Target, a DUF4365 domain-containing protein from Nocardioidaceae: MSHQTLDLSAAVGRNAVAYVSKVCAQAHIGLTETRAGEDVLAIDATIDYHEQGIRVQIKGTTGRSLVAHGGQFTVPIEDAWREKWQRNRSAAYFILVLMSRDVDSWFALGATETLAASYALWARVDDLPDTATHVVFDRSVRFSSETLAGWHQQLMTAGYGDPGGDS

Starting design, an 85-residue minibinder: MSRATIRKIRRSLLEDGDGAFVIDLLIAKEHGRSAAGAVERFADSLGFPADDRDAFRDWIEDNLDSLGDDAADEIVEALEEKARR

Backbone model:
């Protein structure tokens, strides 16, 4: 009996968004998916701060196209993604959610708690060179609720940090 | 562990740059979980003989907590060093 409706790529994407959504909930901040996107593995979303939204792209990966070396993960990007990020002059971030190819290991259900076994990183992408073909994620640059507070601080500082550049 | 198996490991982790096994190890280490399933899947994908699979699993289990940022290099270097004995 076939009851499953998602292939692995779609399930990976759903798990990645769910992870980010839980982090946002922990931080008391909304997350709005703008659409599934043109690439099943990369999903456009907005982090809904009180003042304004910040664009993010969320990608789940099990490592197939990912180079892992020297404390870094390198992900190839498409010209269309880079052009999208650069179209506006506001900050845009890429959140990479790492997970096992073993789907049954994504959650561990305990007697009193549930462990979500994922590892999330981020990078800023609105300022990549026009010729960039990859995004590099540093293993130490973890996506967490503290990250969301930091992005908010950057948003507020950028709006007030240049007294001569307003309008 | 046979030299043929070590060569397969080097090719996968360092030459082809396949990140899937490294991600599984990172997650296992980060969350204090066993890496046994990851080892079995990796060994299946590369066709390890049974004795080599057992040796690799034992080595990973004994060393998982000590693997650093360059886990792929550390694994290959350790196995190659052991094979030179």
């Amino acid at each position: 009996m076939s009851h499953q409706t998602l292939d692995l790529s779609a399930a990976v994407g759903r798990n990645a968004v769910a992870y980010v959504s839980k982090v946002c909930a922990q931080a008391h901040i909304g997350l709005t998916e703008t659409r599934a996107g043109e690439d099943v593995l990369a999903i456009d979303a907005t982090i809904d701060y009180h003042e304004q939204g910040i664009r993010v792209q969320i990608k789940g990966t099990t490592g197939r196209s990912l180079v892992a070396h020297g404390g870094q993960f390198t992900v190839p990007i498409e010209d269309a993604w880079r052009e999208k990020w650069q179209r506006n002059r506001s900050a845009a971030y890429f959140i990479l959610v790492l997970m096992s190819r073993d789907v049954d290991s994504w959650f561990a259900l305990g007697a009193t708690e549930t462990l979500a076994a994922s590892y999330a990183l981020w990078a800023r992408v609105d300022d990549l060179p026009d010729t960039a073909t990859h995004v590099v994620f540093d293993r130490s640059v973890r996506f967490s609720s503290e990250t969301l507070a930091g992005w908010h601080q950057q948003l507020m500082t950028a709006g007030y940090g240049d007294p001569g550049g307003d309008s | 562990m046979s030299r043929a198996t070590i060569r397969k490991i080097r090719r996968s982790l360092l030459e082809d740059g396949d990140g899937a096994f490294v991600i599984d190890l990172l997650i296992a280490k980060e969350h204090g979980r066993s890496a046994a399933g990851a080892v079995e899947r990796f060994a299946d994908s590369l066709g390890f003989p049974a004795d080599d699979r057992d040796a690799f699993r034992d080595w990973i289990e004994d060393n998982l907590d000590s693997l650093g940022d360059d886990a792929a290099d550390e694994i290959v270097e350790a196995l190659e060093e052991k094979a030179r004995r």

The site combined a largely nonpolar patch, including target Leu66, Phe73, Leu98, Met99, Ala117 and Tyr119, with polar loop residues such as Ser100, Arg101, Asp102, Arg139 and Arg142. The binder laid its second helix across this surface, and its loops added further contacts. Each variant was made from, and compared with, the best design so far, called the parent. All structures and effects described here come from computation, and none has been checked by experiment.

## Variant 1: Ile27→Val

Predicted affinity decreased with Ile27→Val. In the parent, this helix 2 isoleucine rested against target Met99 and Ala117, whereas the variant could not be placed reliably on the target. Valine is also branched and nonpolar but has one carbon fewer, so the extra reach probably mattered.

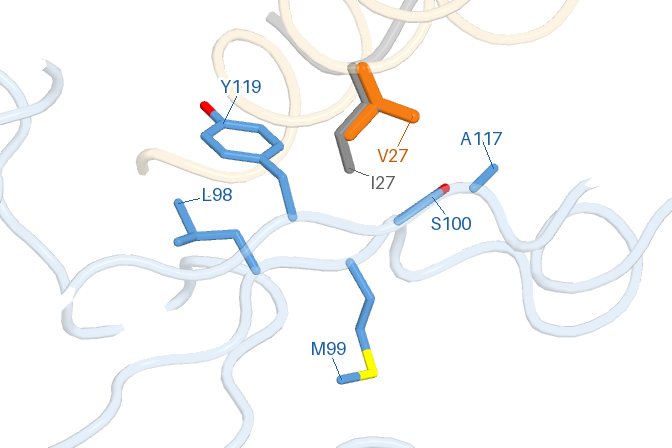
Ile27→Val near target Met99 and Ala117, with the old side chain in gray, the new one in orange and target residues in blue. In every panel, a dashed line is a polar contact in that particular model; the discussion ignores those that don't recur across predictions.

## Variant 2: Asp69→Gly

Asp69→Gly left predicted affinity about the same and was not kept. The loop aspartate had touched target Gly71 and formed a salt bridge with Arg139. Glycine hydrogen-bonded to both through its backbone, which may have compensated for the missing side chain.

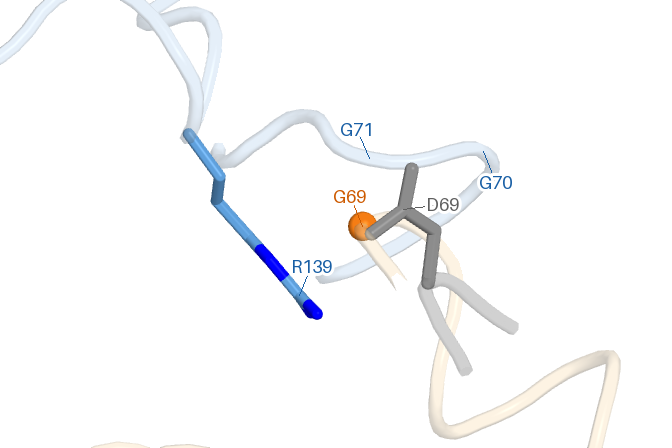
Asp69→Gly beside target Gly70, Gly71 and Arg139.

## Variant 3: Arg33→Lys

Arg33→Lys was expected neither to help nor to hurt, so the parent stayed. From this loop position, either residue hydrogen-bonded to the backbone of target Ser105. Both are long, positively charged donors, and they appeared interchangeable in that role.

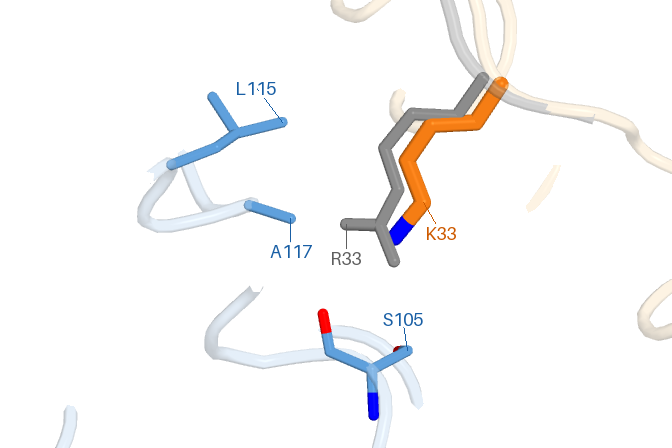
Arg33→Lys with target Ser105, Leu115 and Ala117.

## Variant 4: Gly19→Ser/His31→Lys

The calculation was essentially indifferent to Gly19→Ser/His31→Lys, and neither substitution was retained. Binder Gly19, in the loop before helix 2, had made backbone hydrogen bonds with target Gly63 and Leu66. Serine remained bonded to both, leaned on Leu66 and reached the backbone of target Ala68. On helix 2, Lys31 kept the histidine's contact with target Ala117 but exchanged Leu115 for a hydrogen bond to the Ala116 backbone. Binder Arg41 also met target Asp102. Gains and losses may have cancelled.

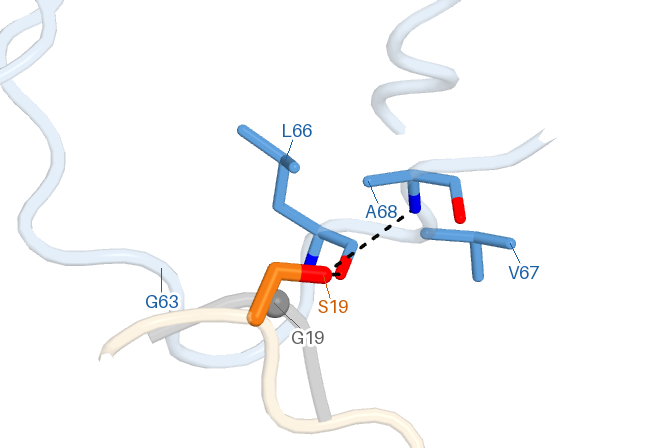
Gly19→Ser among target Gly63, Leu66, Val67 and Ala68.

## Variant 5: Ile27→Thr

Ile27→Thr was expected to reduce affinity. The isoleucine's fit against target Met99 and Ala117 gave way to an uncertain binding arrangement. Threonine is about as short as valine and carries a hydroxyl, so both results suggested that this spot needed a longer nonpolar side chain.

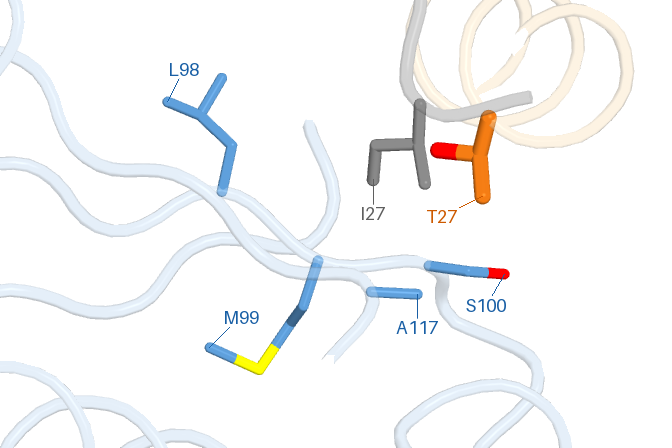
Ile27→Thr near target Leu98, Met99, Ser100 and Ala117.

## Variant 6: Glu30→Asn/Asp69→Leu

The pair Glu30→Asn/Asp69→Leu was disfavored by the calculation. In the parent, Glu30 on helix 2 lay against target Tyr119 and paired with Arg142, while binder Asp69 paired with target Arg139. Neither replacement can form a salt bridge, and no dependable complex emerged. The effect could not be assigned to either substitution.

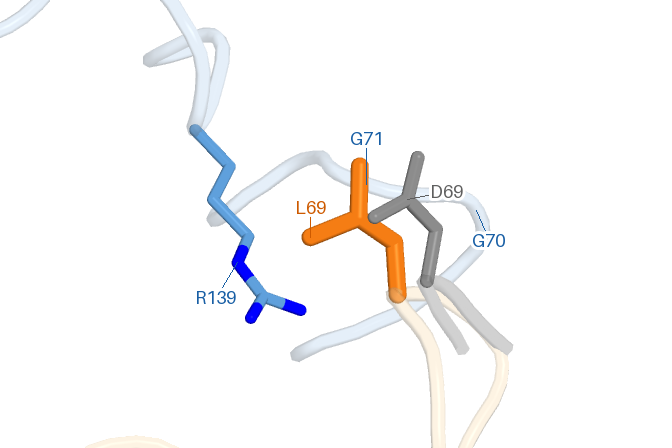
Asp69→Leu, overlaid on the parent's pose, near target Gly70, Gly71 and Arg139.

## Variant 7: Glu30→Val

Glu30→Val was expected to enhance affinity, and this variant became the parent. Valine stayed against target Tyr119 but gave up the salt bridge to Arg142, and binder Gly19 lost its backbone bond to target Gly63. A compact nonpolar group may have suited the tyrosine ring better than a carboxylate did. Exposed salt bridges often contribute little, because both charges already interact well with water.

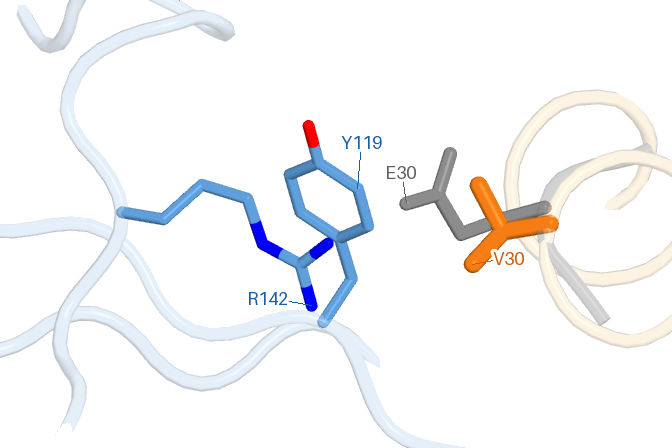
Glu30→Val beside target Tyr119 and Arg142.

## Variant 8: Val39→Leu

With Val39→Leu, predicted affinity decreased. Neither residue at this helix 3 position made lasting contact with the target, yet binder Leu26 lost touch with target Arg139, and binder Arg33 lost its hydrogen bond to target Ser105. The larger side chain may have acted indirectly, by altering how the binder's helices fitted together.

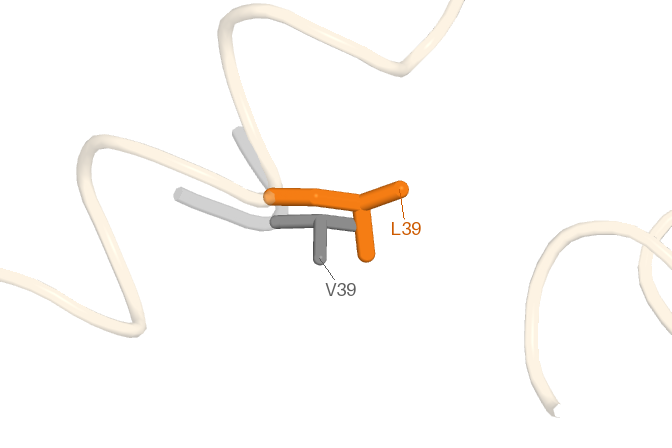
Val39→Leu, with no target residue near enough to be shown.

## Variant 9: Asp24→Gly

Asp24→Gly was expected to reduce affinity greatly. The helix 2 aspartate had hydrogen-bonded to target Ser100, and without it the binder found no well-defined position. Glycine removes the carboxylate that accepts such a bond and also tends to destabilize helices, so either effect could have contributed.

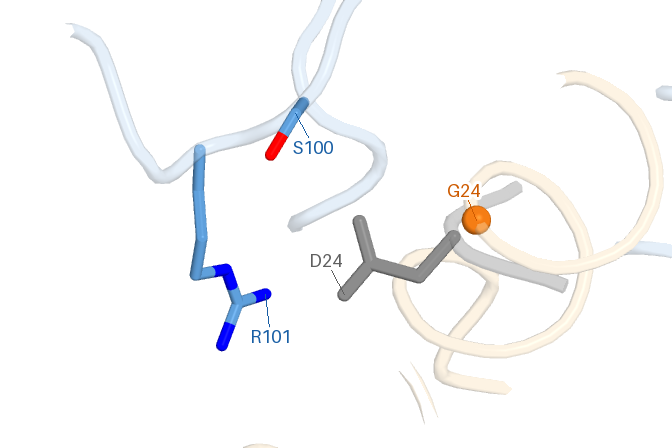
Asp24→Gly next to target Ser100 and Arg101.

## Variant 10: Ile27→Val/Arg41→Lys

The calculation strongly disfavored Ile27→Val/Arg41→Lys. Binder Ile27 had been seated on target Met99 and Ala117, while Arg41 on helix 3 only grazed the target loop from Ser100 to Asp102. The variant's placement was too uncertain to interpret. Valine at 27 had already been disfavored alone and was a likely contributor, but the lysine's share remained unknown.

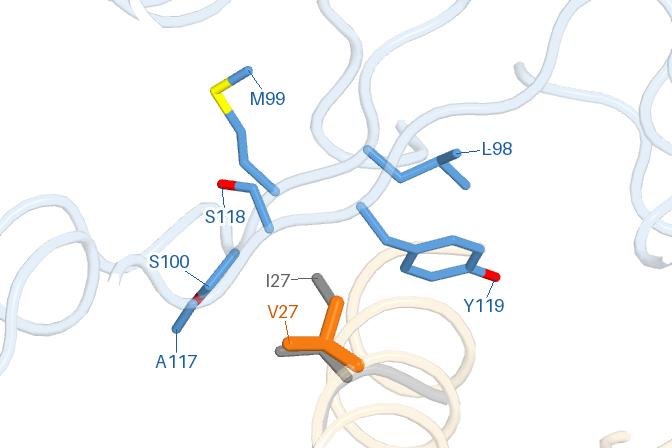
Ile27→Val among target Leu98, Met99, Ala117 and Tyr119.

## Variant 11: Gly19→Ala

Predicted affinity increased with Gly19→Ala, which was carried forward. The parent's glycine had offered only a backbone hydrogen bond to target Leu66. Alanine kept it, added nonpolar contact with that leucine and restored the backbone bond to target Gly63. A methyl group plausibly filled a small space while steadying the loop.

Elsewhere, binder Asp18 gained a salt bridge with target Arg101, binder Arg33 traded its bond to target Ser105 for contact with Leu115, and binder Ile23 lost contact with target Leu66.

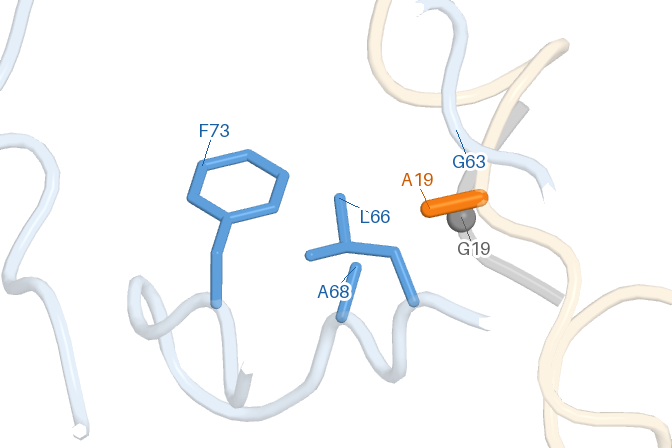
Gly19→Ala with target Gly63, Leu66, Ala68 and Phe73.

## Variant 12: Ile23→Asn/Asp69→Tyr

Ile23→Asn/Asp69→Tyr was expected to hurt considerably. Ile23 on helix 2 had nestled among target Phe73, Leu98 and Met99, and binder Asp69 had engaged target Gly71 and Arg139. No trustworthy complex was obtained for the variant. A polar amide in that hydrophobic cluster was a plausible cause, although the bulky tyrosine could also have interfered.

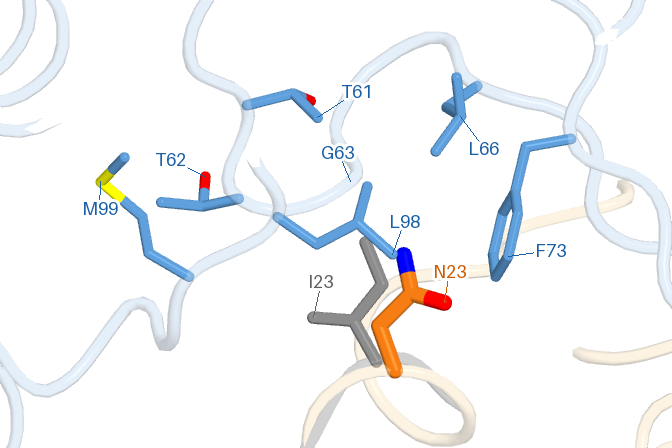
Ile23→Asn, superimposed on the parent's pose, near target Leu66, Phe73, Leu98 and Met99.

## Variant 13: Ala20→Gly/Gly37→Arg

Ala20→Gly/Gly37→Arg was favored by the calculation, and both substitutions entered the parent. Ala20 on helix 2 had rested on target Arg101, which glycine only brushed. On helix 3, where Gly37 had made no stable contact, arginine formed a salt bridge with target Asp102, while binder Arg41 lost its own bridge to that aspartate. Position 37 may have offered a better approach to the charge, but neither substitution was tried alone.

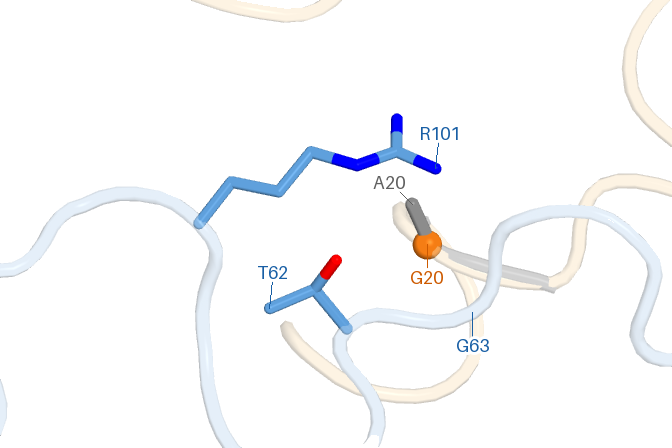
Ala20→Gly near target Thr62, Gly63 and Arg101.

## Variant 14: Arg41→Phe

Arg41→Phe was expected to help and was adopted. Like the arginine, phenylalanine lay against target Arg101 and Asp102. In addition, binder Asp24 settled against target Ser100, and binder Arg37 against target Asp104 and Ser105. With Arg37 now supplying the salt bridge, a neutral ring may have covered this loop well while removing a positive charge from beside target Arg101.

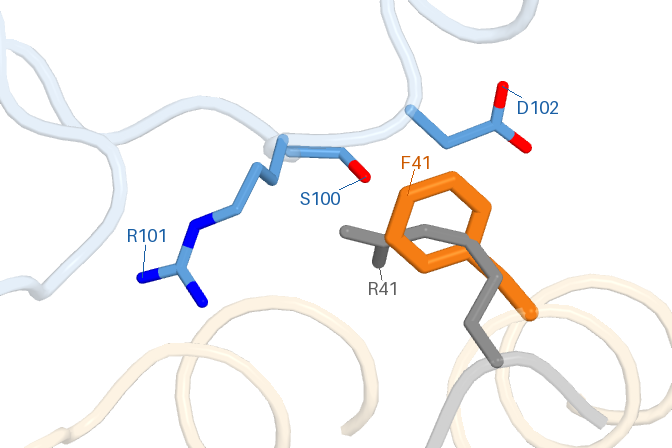
Arg41→Phe beside target Ser100, Arg101 and Asp102.

## Variant 15: Ile23→Val/Asp65→Pro

Predicted affinity fell with Ile23→Val/Asp65→Pro. Where binder Ile23 had reached target Phe73, Leu98 and Met99, valine reached only Leu98. Binder Arg37 also lost contact with target Asp104 and Ser105. Position 65 on helix 4 had no persistent target contact before or after, although proline could have disturbed that helix.

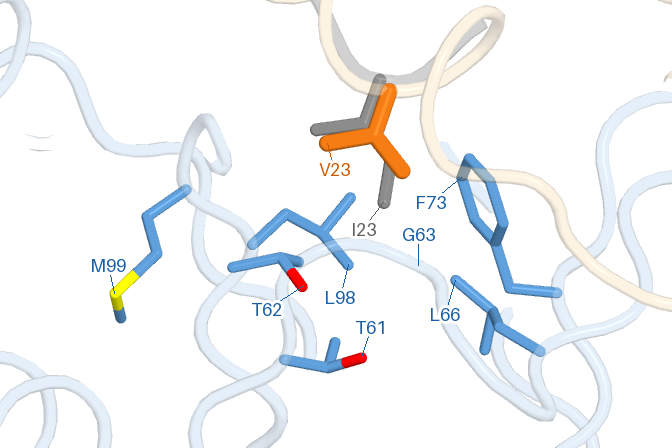
Ile23→Val with target Phe73, Leu98 and Met99.

## Variant 16: Ile23→Val

On its own, Ile23→Val was also disfavored by the calculation. Valine again retained target Leu98 while losing Phe73 and Met99. Binder Gly17 lost a backbone bond to target Leu66, and binder Arg37 lost contact with target Ser105. The shorter side chain was thus enough to lower predicted affinity without the proline, probably by leaving the hydrophobic cluster underfilled.

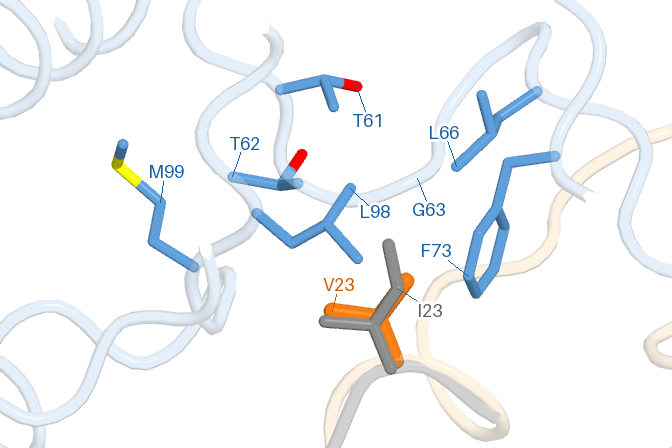
Ile23→Val amid target Leu66, Phe73, Leu98 and Met99.

## Variant 17: Ala19→Ile

Ala19→Ile produced a large decrease in predicted affinity. Isoleucine touched more of the target, spanning Gly63, Leu66, Ala68 and Phe73, but lacked alanine's backbone bond to Gly63. Binder Gly17 also lost its backbone bonds to target Ser65 and Leu66, and binder Ile23 lost target Met99. The bulk seemed to wedge the two loops apart, at a cost that the added nonpolar contact could not repay.

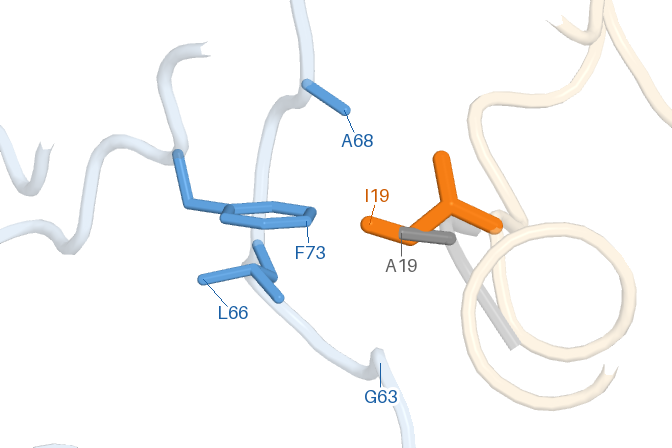
Ala19→Ile among target Gly63, Leu66, Ala68 and Phe73.

## Variant 18: Phe41→Lys

Phe41→Lys was expected to reduce affinity. Lysine kept the ring's contact with target Asp102 but not with Arg101. The close fit of binder Asp24 to target Ser100 also disappeared, as did that of binder Arg37 to target Asp104 and Ser105. Lysine and arginine had now both compared poorly with phenylalanine, consistent with a flexible positive side chain being less suitable next to target Arg101.

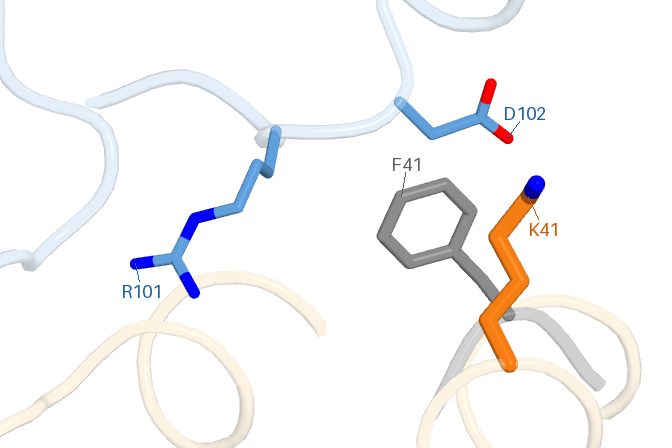
Phe41→Lys beside target Arg101 and Asp102.

## The resulting design

The best design was variant 14, which carried Gly19→Ala/Ala20→Gly/Glu30→Val/Gly37→Arg/Arg41→Phe. The calculation favored it over the starting design by a wide margin, and its interface was modelled with confidence.

Final sequence: MSRATIRKIRRSLLEDGDAGFVIDLLIAKVHGRSAARAVEFFADSLGFPADDRDAFRDWIEDNLDSLGDDAADEIVEALEEKARR

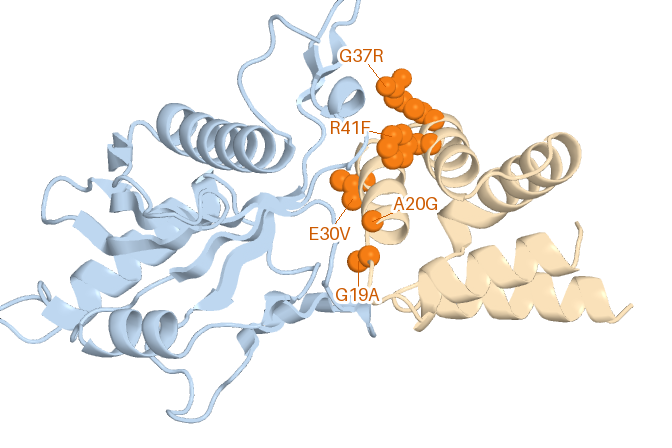
The whole final complex, with the target in pale blue, the binder in pale orange and the side chains that differ from the start as orange spheres.

## What this target wants from a binder

The predictions favored a well-filled nonpolar face on helix 2: Ile23 against target Phe73, Leu98 and Met99, Ile27 against target Met99 and Ala117, and valine rather than glutamate at 30 against target Tyr119. Binder Leu26 and His31 contributed contacts too, but neither was varied alone. Beside this face, Asp24 supplied a hydrogen bond to target Ser100 and was strongly preferred to glycine.

At binder position 19, the calculation favored alanine, which was large enough to meet target Leu66 yet small enough to preserve backbone bonding between the loops. On helix 3, it favored phenylalanine at 41 over target Arg101 and Asp102, and arginine at 37 paired with that aspartate, although the arginine was only assessed together with glycine at 20. Lysine at 33 and glycine at 69 were tolerated without benefit.

The changes to avoid, according to the predictions, were shortening either isoleucine or making it polar, removing the Asp24 side chain, crowding position 19, enlarging Val39 to leucine and returning a positive charge to position 41.